# Mutating a minibinder against a lotus polygalacturonase inhibitor-like protein

The starting design is a 65-residue minibinder that lays its third strand along the edge of a polygalacturonase inhibitor-like protein from Nelumbo nucifera. All structures and effects on binding here are a model's predictions, plausible but unmeasured.

Target sequence: MLSGKIPKSFGHLNCEELYLSSNKLTGDASILLRENATMTSMILSWNRLDYDLSKIKFAKNLAFLDLSHNRIRRSIPKQITELDNLQLGYNLLCGMIPFGGKVQQLGARSFVHNLCLRGAPLPDCN

Starting binder: MQLRVGVVKDPKRPGPPDRVLIFDLAPGAYLADVIDRVFRRLQEEGLLSPEWHYFFNLEPSPPPN

The two are predicted to dock like this:
């Protein structure tokens, strides 16, 4: 399994797709998510990423993002409504799930097992 | 495990990449060191420039033939 942080030099490549799930990567992936990056799909599930999702700007071409099973914190930024698919389950997220785009069509599975997320597509707490 | 780096000029073209570079990785390798290896290999082969686009895929090592 790979370890360590995603190096800043990685952001200098025109990376289209990145599949590095099931490793021991730490820190954040923000360099790969900057607005002018070429990334379309980034799959980093089952790592040890620990950063504040509310402050991240997403690349304009990003369509699929899987950060499930990490230690991602804080709130979900509204920019995720621009994605085609998003997986954020099993993290430390809190707050309202943004309304719009395809977000409510993703199903509860994309948001379950977080600290205190609420709103569609999660069911009401009964 | 192996890192496969697909290299293309036209990322929208269907089909296989123009090149695929394979990197055998030790368990517990640091990503920063791996990326340094990738940069050096791309530069040596003339594939490190703005016209190239990349796909990174980490896979288990295939069984020996």
């Amino acid at each position: 399994m790979l370890s360590g942080k995603i190096p800043k030099s990685f952001g200098h490549l025109n990376c289209e797709e990145l599949y590095l799930s099931s490793n021991k990567l730490t820190g954040d992936a923000s360099i790969l998510l900057r607005e002018n990056a070429t990334m379309t799909s980034m799959i980093l599930s089952w790592n040890r990423l620990d950063y504040d999702l509310s402050k991240i700007k997403f690349a304009k071409n990003l369509a699929f993002l899987d950060l499930s099973h990490n230690r991602i914190r804080r709130s979900i930024p509204k920019q995720i409504t621009e994605l085609d698919n998003l997986q954020l389950g099993y993290n430390l997220l809190c707050g309202m799930i943004p309304f719009g785009g395809k977000v409510q069509q993703l199903g509860a599975r994309s948001f379950v097992h977080n600290l205190c997320l609420r709103g569609a597509p999660l069911p009401d707490c009964n | 495990m192996q890192l496969r780096v697909g290299v293309v000029k036209d990322p929208k073209r269907p089909g296989p990449p123009d090149r695929v570079l394979i990197f055998d990785l030790a368990p517990g390798a640091y990503l920063a060191d791996v990326i340094d290896r990738v940069f050096r290999r791309l530069q040596e082969e003339g594939l490190l420039s703005p016209e190239w686009h990349y796909f990174f895929n980490l896979e288990p090592s295939p069984p020996p033939n």

Binder Tyr54, Phe56 and Leu58 pair backbones with target Asn14, Glu16, Glu17 and Tyr19. Alongside, the binder's helix sets Leu31, Ile35 and Phe39 against a nonpolar patch including target Pro7, Phe10 and Leu13, while the preceding loop hydrogen-bonds to target Met1 and Ser3. Each mutant is made from, and compared with, the best binder so far, called the template.

## M1N, G28D, F39L and L58Q

What comes of three more polar side chains and a smaller helix residue?

Result: The mutant is computed to be neutral and is set aside. Binder Asn1 loses packing against target Leu2, and binder Leu39 loses target Ser9. Binder Gln58 trades packing on target Leu2 and Leu20 for a hydrogen bond to Asn23, which may compensate.

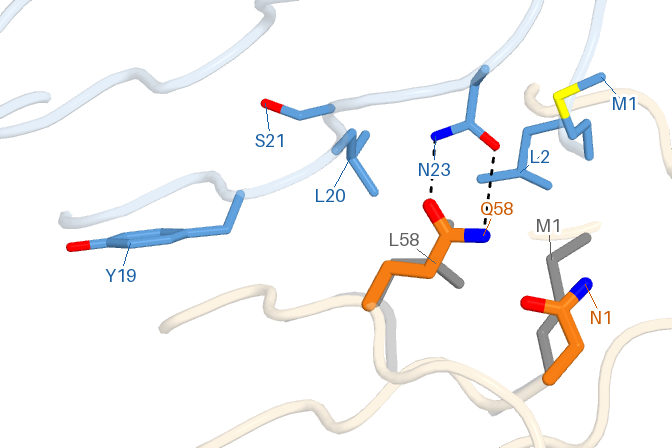
L58Q and M1N, with old side chains gray, new ones orange, and target residues including Met1, Leu2, Leu20 and Asn23 blue. Only one of the repeated predictions is pictured each time, with dashes for its possible hydrogen bonds; the description keeps to bonds found in a majority of the models.

## P11Y, A29Y, Y30T and I35V

How do three loop mutations fare with a shorter helix side chain?

Result: They are computed to be unfavorable. Binder Thr30 only grazes target Ser3, where tyrosine covered Ser3 and Gly4, and binder Gly28 loses its bond to target Met1. Binder Tyr11, Tyr29 and Val35 keep their partners, so a loosened loop is one possible cause.

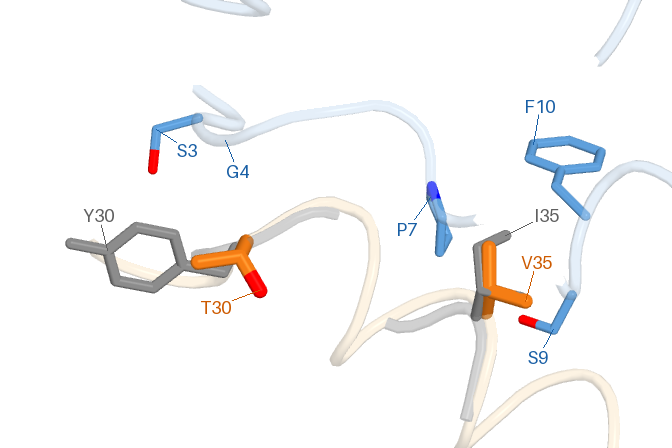
I35V and Y30T beside target Ser3, Gly4, Pro7 and Phe10.

## L25F, F39H and F55W

What do three new aromatic rings do?

Result: The combination is computed to be unfavorable. Binder Phe25 gains packing on target Leu2, binder His39 bonds to the backbone of target Ser9, and binder Trp55 keeps the old contacts. Binder Met1 loses target Leu2, but the contacts, mostly gains, do not explain the decline.

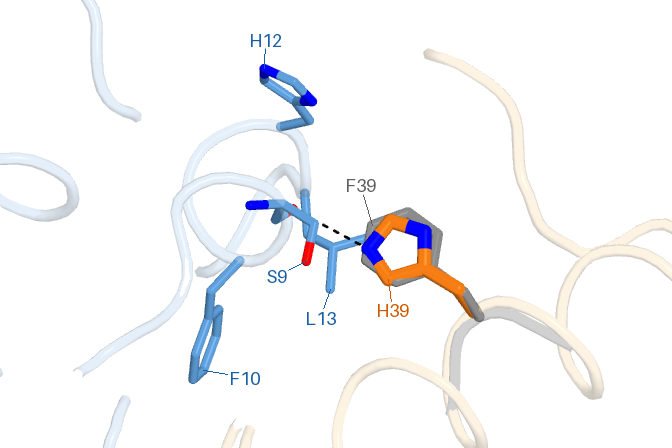
F39H beside target Ser9, Phe10, His12 and Leu13.

## Y30D, P50D, F56M and N57A

What if two loops take aspartates while the pairing strand takes smaller side chains?

Result: This mutant is computed to be favorable and becomes the template. Binder Met56 loses target Leu13 but keeps Phe10, Cys15 and Leu18, a nonpolar surface that may suit flexible methionine. Binder Ala57 still meets target Tyr19, and binder Asp50 keeps its backbone bond to target Asn14. Although binder Asp30 makes little contact, neighboring Gly28 and Ala29 gain hydrogen bonds to target Ser3. No single mutation can be credited.

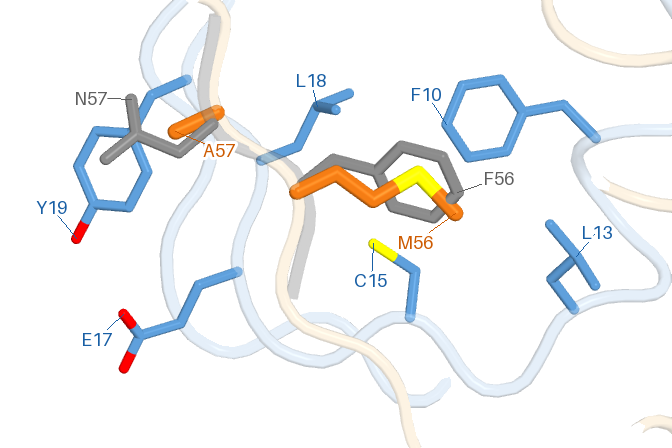
F56M and N57A beside target Phe10, Cys15, Leu18 and Tyr19.

## V7A

Does trimming a valine in the first strand matter?

Result: The change is computed to be neutral and is not kept. Neither side chain holds a contact with the target, though binder Met56 slips off target Leu18.

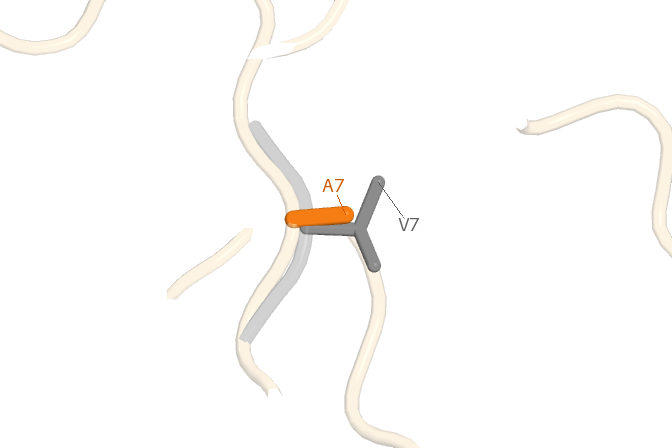
V7A, with no target residue close enough to draw.

## H53F, Y54H, F55V and M56P

How does the pairing strand respond to four consecutive replacements?

Result: The mutant is computed to be strongly unfavorable. It cannot be placed reliably on the target, so its contacts are unknown. Proline lacks the amide hydrogen used in strand pairing, and phenylalanine cannot reproduce the bond from binder His53 to target Glu16. Either could contribute.

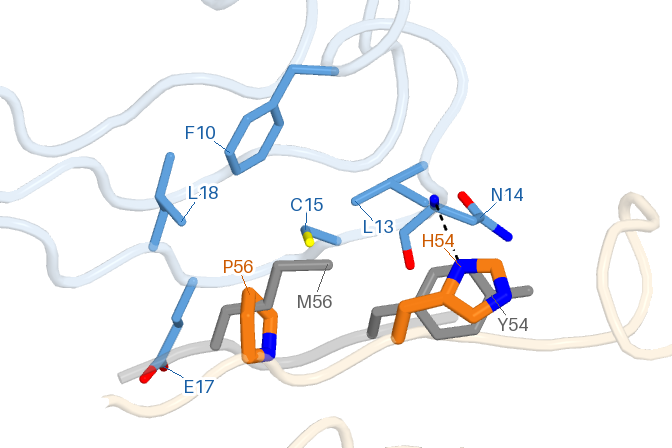
Y54H and M56P with target Phe10, Leu13, Asn14 and Glu17.

## Q2W, D24E and E45N

What follows from mutations in the first two strands and the helix, away from the interface?

Result: Together they are computed to be favorable, and all three enter the template. None of these positions steadily touches the target before or after, so contacts leave the gain unexplained.

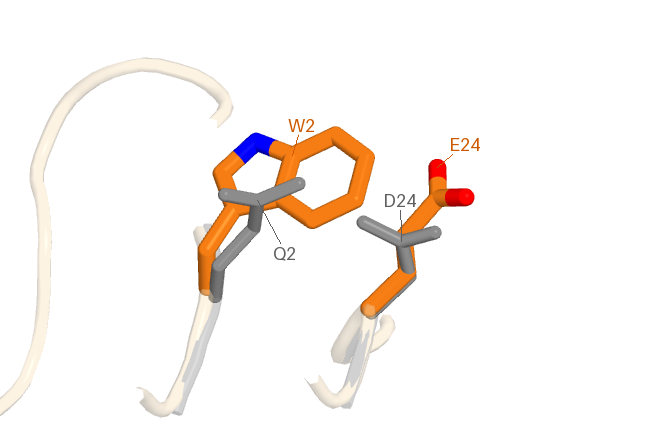
Q2W and D24E, with no target residue close enough to draw.

## Y54W

What does a larger ring do in the pairing strand?

Result: This lone mutation is computed to be strongly unfavorable. Binder Trp54 retains tyrosine's backbone bonds and its packing against target Leu13 and Asn14. No lost contact accounts for the drop; the site may prefer tyrosine's particular shape or hydroxyl.

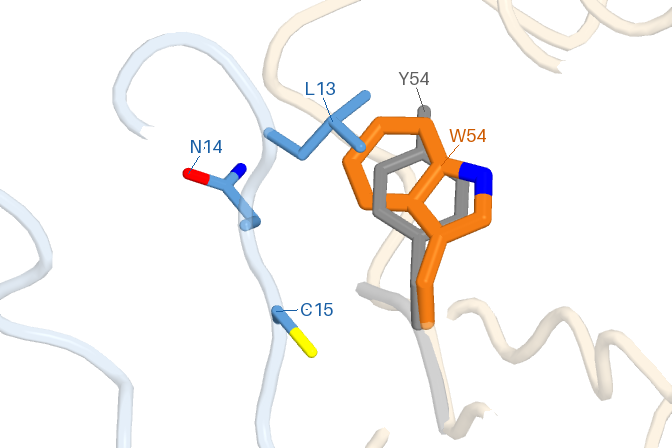
Y54W beside target Leu13, Asn14 and Cys15.

## L3Q

How does glutamine compare with leucine in the first strand?

Result: Glutamine is computed to be unfavorable. Both residues merely brush target Leu20, but binder Ala29 loses a bond to target Ser3, and binder Met56 loses target Leu18. A polar group here may disturb the binder's own packing.

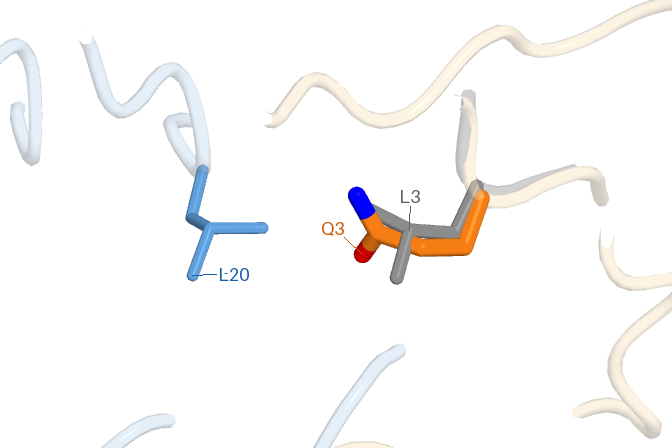
L3Q beside target Leu20.

## G28L

What happens when a loop glycine acquires a side chain?

Result: The effect is computed to be neutral, and glycine stays. Binder Leu28 gives up the backbone's bonds to target Met1 and Ser3 and only skims those residues and Lys24, suggesting that these bonds are dispensable.

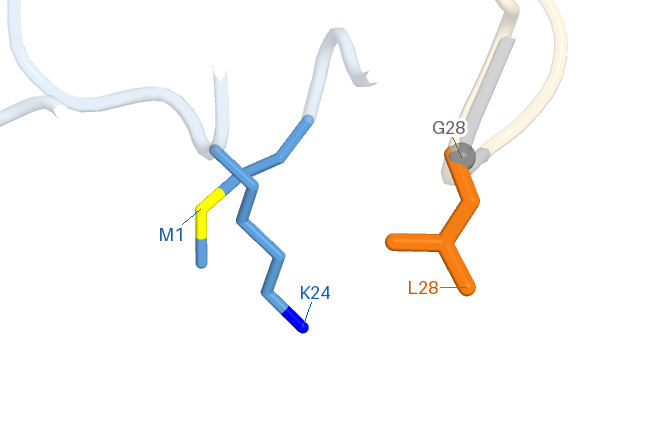
G28L beside target Met1 and Lys24.

## L31Q, I35W and D50Y

How do a polar residue and a bulky one in the helix fare alongside a loop tyrosine?

Result: The set is computed to be strongly unfavorable, and no dependable pose emerges. In the template, binder Leu31 nestles among target Ile6, Pro7, Leu20 and Leu25, while binder Ile35 covers target Pro7 and Phe10. Glutamine may be too polar for this patch, and tryptophan too large.

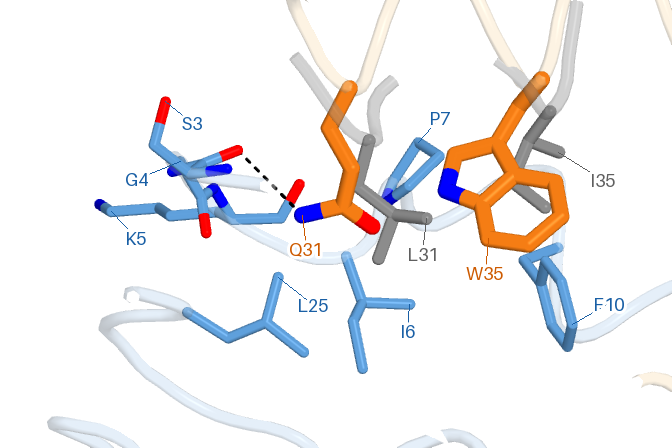
L31Q and I35W with target Ile6, Pro7, Phe10 and Leu25.

## A29T, L31Q, Y54R and A57G

What if loop, helix and pairing strand change together?

Result: This mutant is computed to be strongly unfavorable, with its position on the target uncertain. Binder Gln31 and Arg54 bring polar groups to sites that had nonpolar partners, and Gly57 removes the methyl group beside target Tyr19. Their effects cannot be separated.

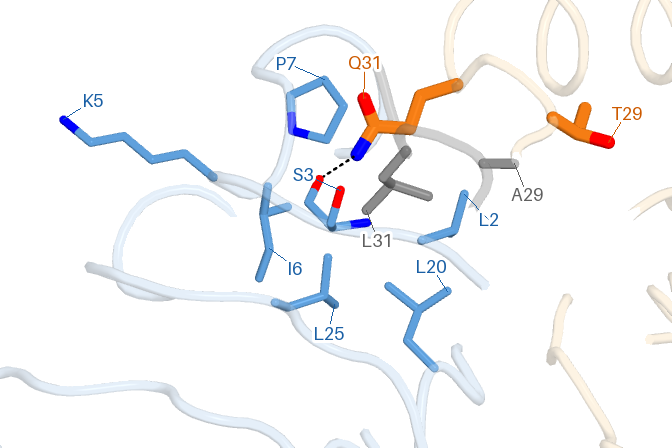
L31Q and A29T with target Ser3, Ile6, Pro7 and Leu20.

## E59F

What does swapping an acid for an aromatic ring do late in the third strand?

Result: The swap is computed to be favorable and is carried into the template. Neither binder Glu59 nor Phe59 makes lasting contact with the target, so the reason is not apparent from the interface.

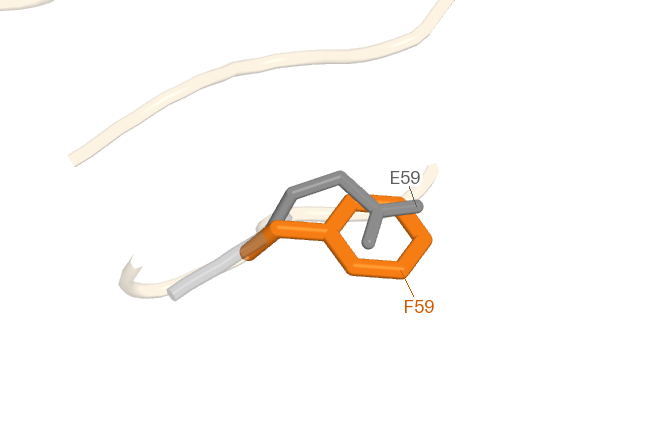
E59F, with no target residue close enough to draw.

## L3V, H53D and F55H

How do aspartate and histidine in the pairing strand fare with valine in the first?

Result: The trio is computed to be strongly unfavorable. Binder His53 hydrogen-bonds to target Glu16 in the template, whereas Asp53 puts a negative charge beside that acid. Repulsion plausibly outweighs the new bond from binder His55 to the same glutamate. Binder Val3 also loses leucine's light touch on target Leu20.

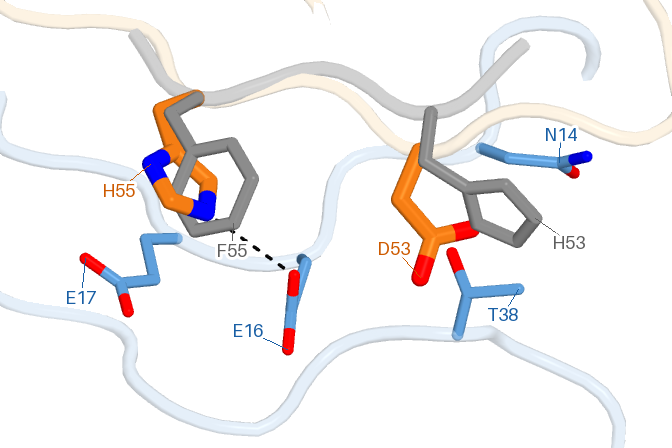
H53D and F55H beside target Asn14, Glu16 and Glu17.

## D50T

Does the charge at this loop position matter?

Result: Threonine is computed to be neutral, so aspartate remains. The bond to target Asn14 comes from the backbone and survives, which may explain the tolerance, although binder Trp52 loses its own bond to that residue.

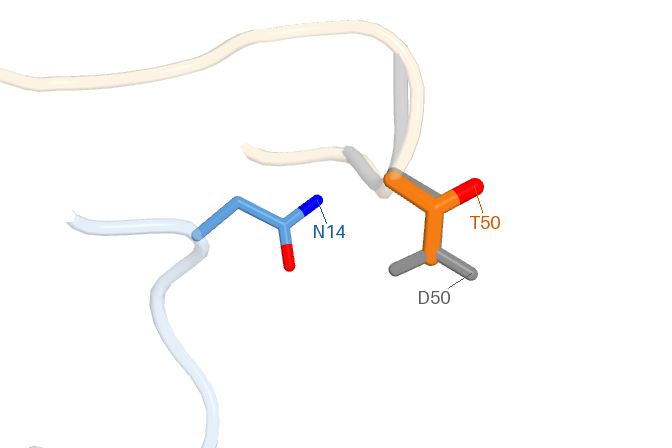
D50T beside target Asn14.

## L25I, I35V, Y54D and F55L

What happens when two strand rings are removed and two aliphatic residues reshaped?

Result: The mutant is computed to be unfavorable. Binder Asp54 adds a backbone bond to target Glu17 but leaves Leu13, and binder His53 loses packing on target Asn14 and Glu16. The other mutated positions keep their partners, making the missing tyrosine a reasonable suspect.

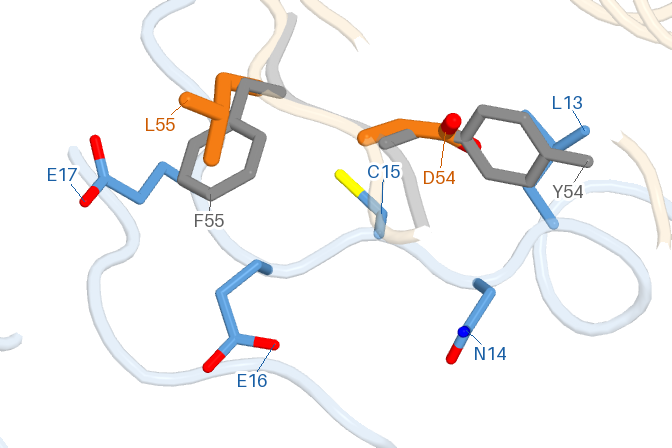
Y54D and F55L beside target Leu13, Asn14, Glu16 and Glu17.

## D30T, I35L, Y54K and M56F

How does restoring binder Phe56 work out alongside a strand lysine and loop and helix changes?

Result: The combination is computed to be strongly unfavorable. Binder Phe56 regains target Leu13, but binder Lys54 loses it. Near binder Thr30, Gly28 and Ala29 shed bonds to the target's first residues. Both the loop and the loss of tyrosine may contribute.

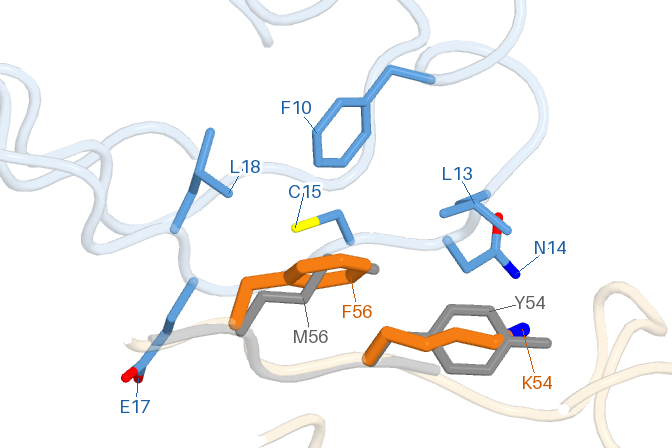
M56F and Y54K beside target Phe10, Leu13, Asn14 and Leu18.

## L31W

What does a larger nonpolar residue do at the start of the helix?

Result: Tryptophan is computed to be strongly unfavorable. Binder Trp31 reaches target Leu2 and keeps Pro7 and Leu25, but loses Ile6, Leu20 and the backbone bond to Ser3. Binder Ala32 also leaves target Pro7, suggesting that the ring is too big to seat and shifts the binder.

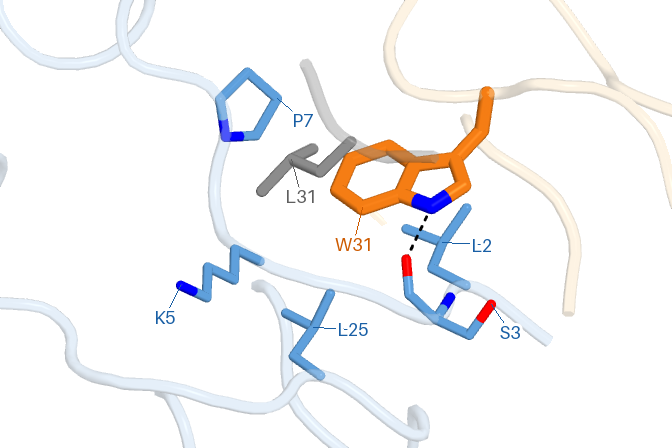
L31W, with the old binder laid onto the new pose, beside target Leu2, Ser3, Pro7 and Leu25.

## The final design and what the target wants

The best design carries Q2W, D24E, Y30D, E45N, P50D, F56M, N57A and E59F. It is computed to be far more favorable than the start, with a confidently predicted interface.

Final binder: MWLRVGVVKDPKRPGPPDRVLIFELAPGADLADVIDRVFRRLQENGLLSDEWHYFMALFPSPPPN

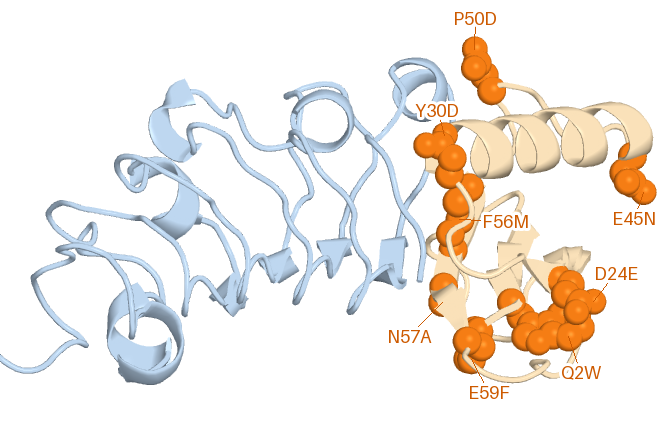
The final complex, with the target pale blue, the binder pale orange and side chains that differ from the start as orange spheres.

The predictions favor a binder strand, positions 53 to 58, running along target Asn14 to Tyr19 with its backbone paired. Its preferred side chains are a hydrogen-bonding histidine at 53 facing target Glu16, tyrosine at 54 against target Leu13, and nonpolar residues at 55 to 57. Methionine at 56 and alanine at 57 are supported only as part of a group.

On the binder's helix, the predictions favor medium-sized nonpolar residues, especially Leu31, with Ile35 beside it over target Pro7 and Phe10. Binder Leu3 is worth keeping, while loop positions 28 and 50 tolerate some change, and positions outside the interface can bring gains that contacts do not explain.

The predictions argue most directly against tryptophan at binder position 31 or 54. Less certainly, because these mutations come in groups, they also disfavor glutamine at 31, an acid at 53, a charge at 54 and proline in the pairing strand.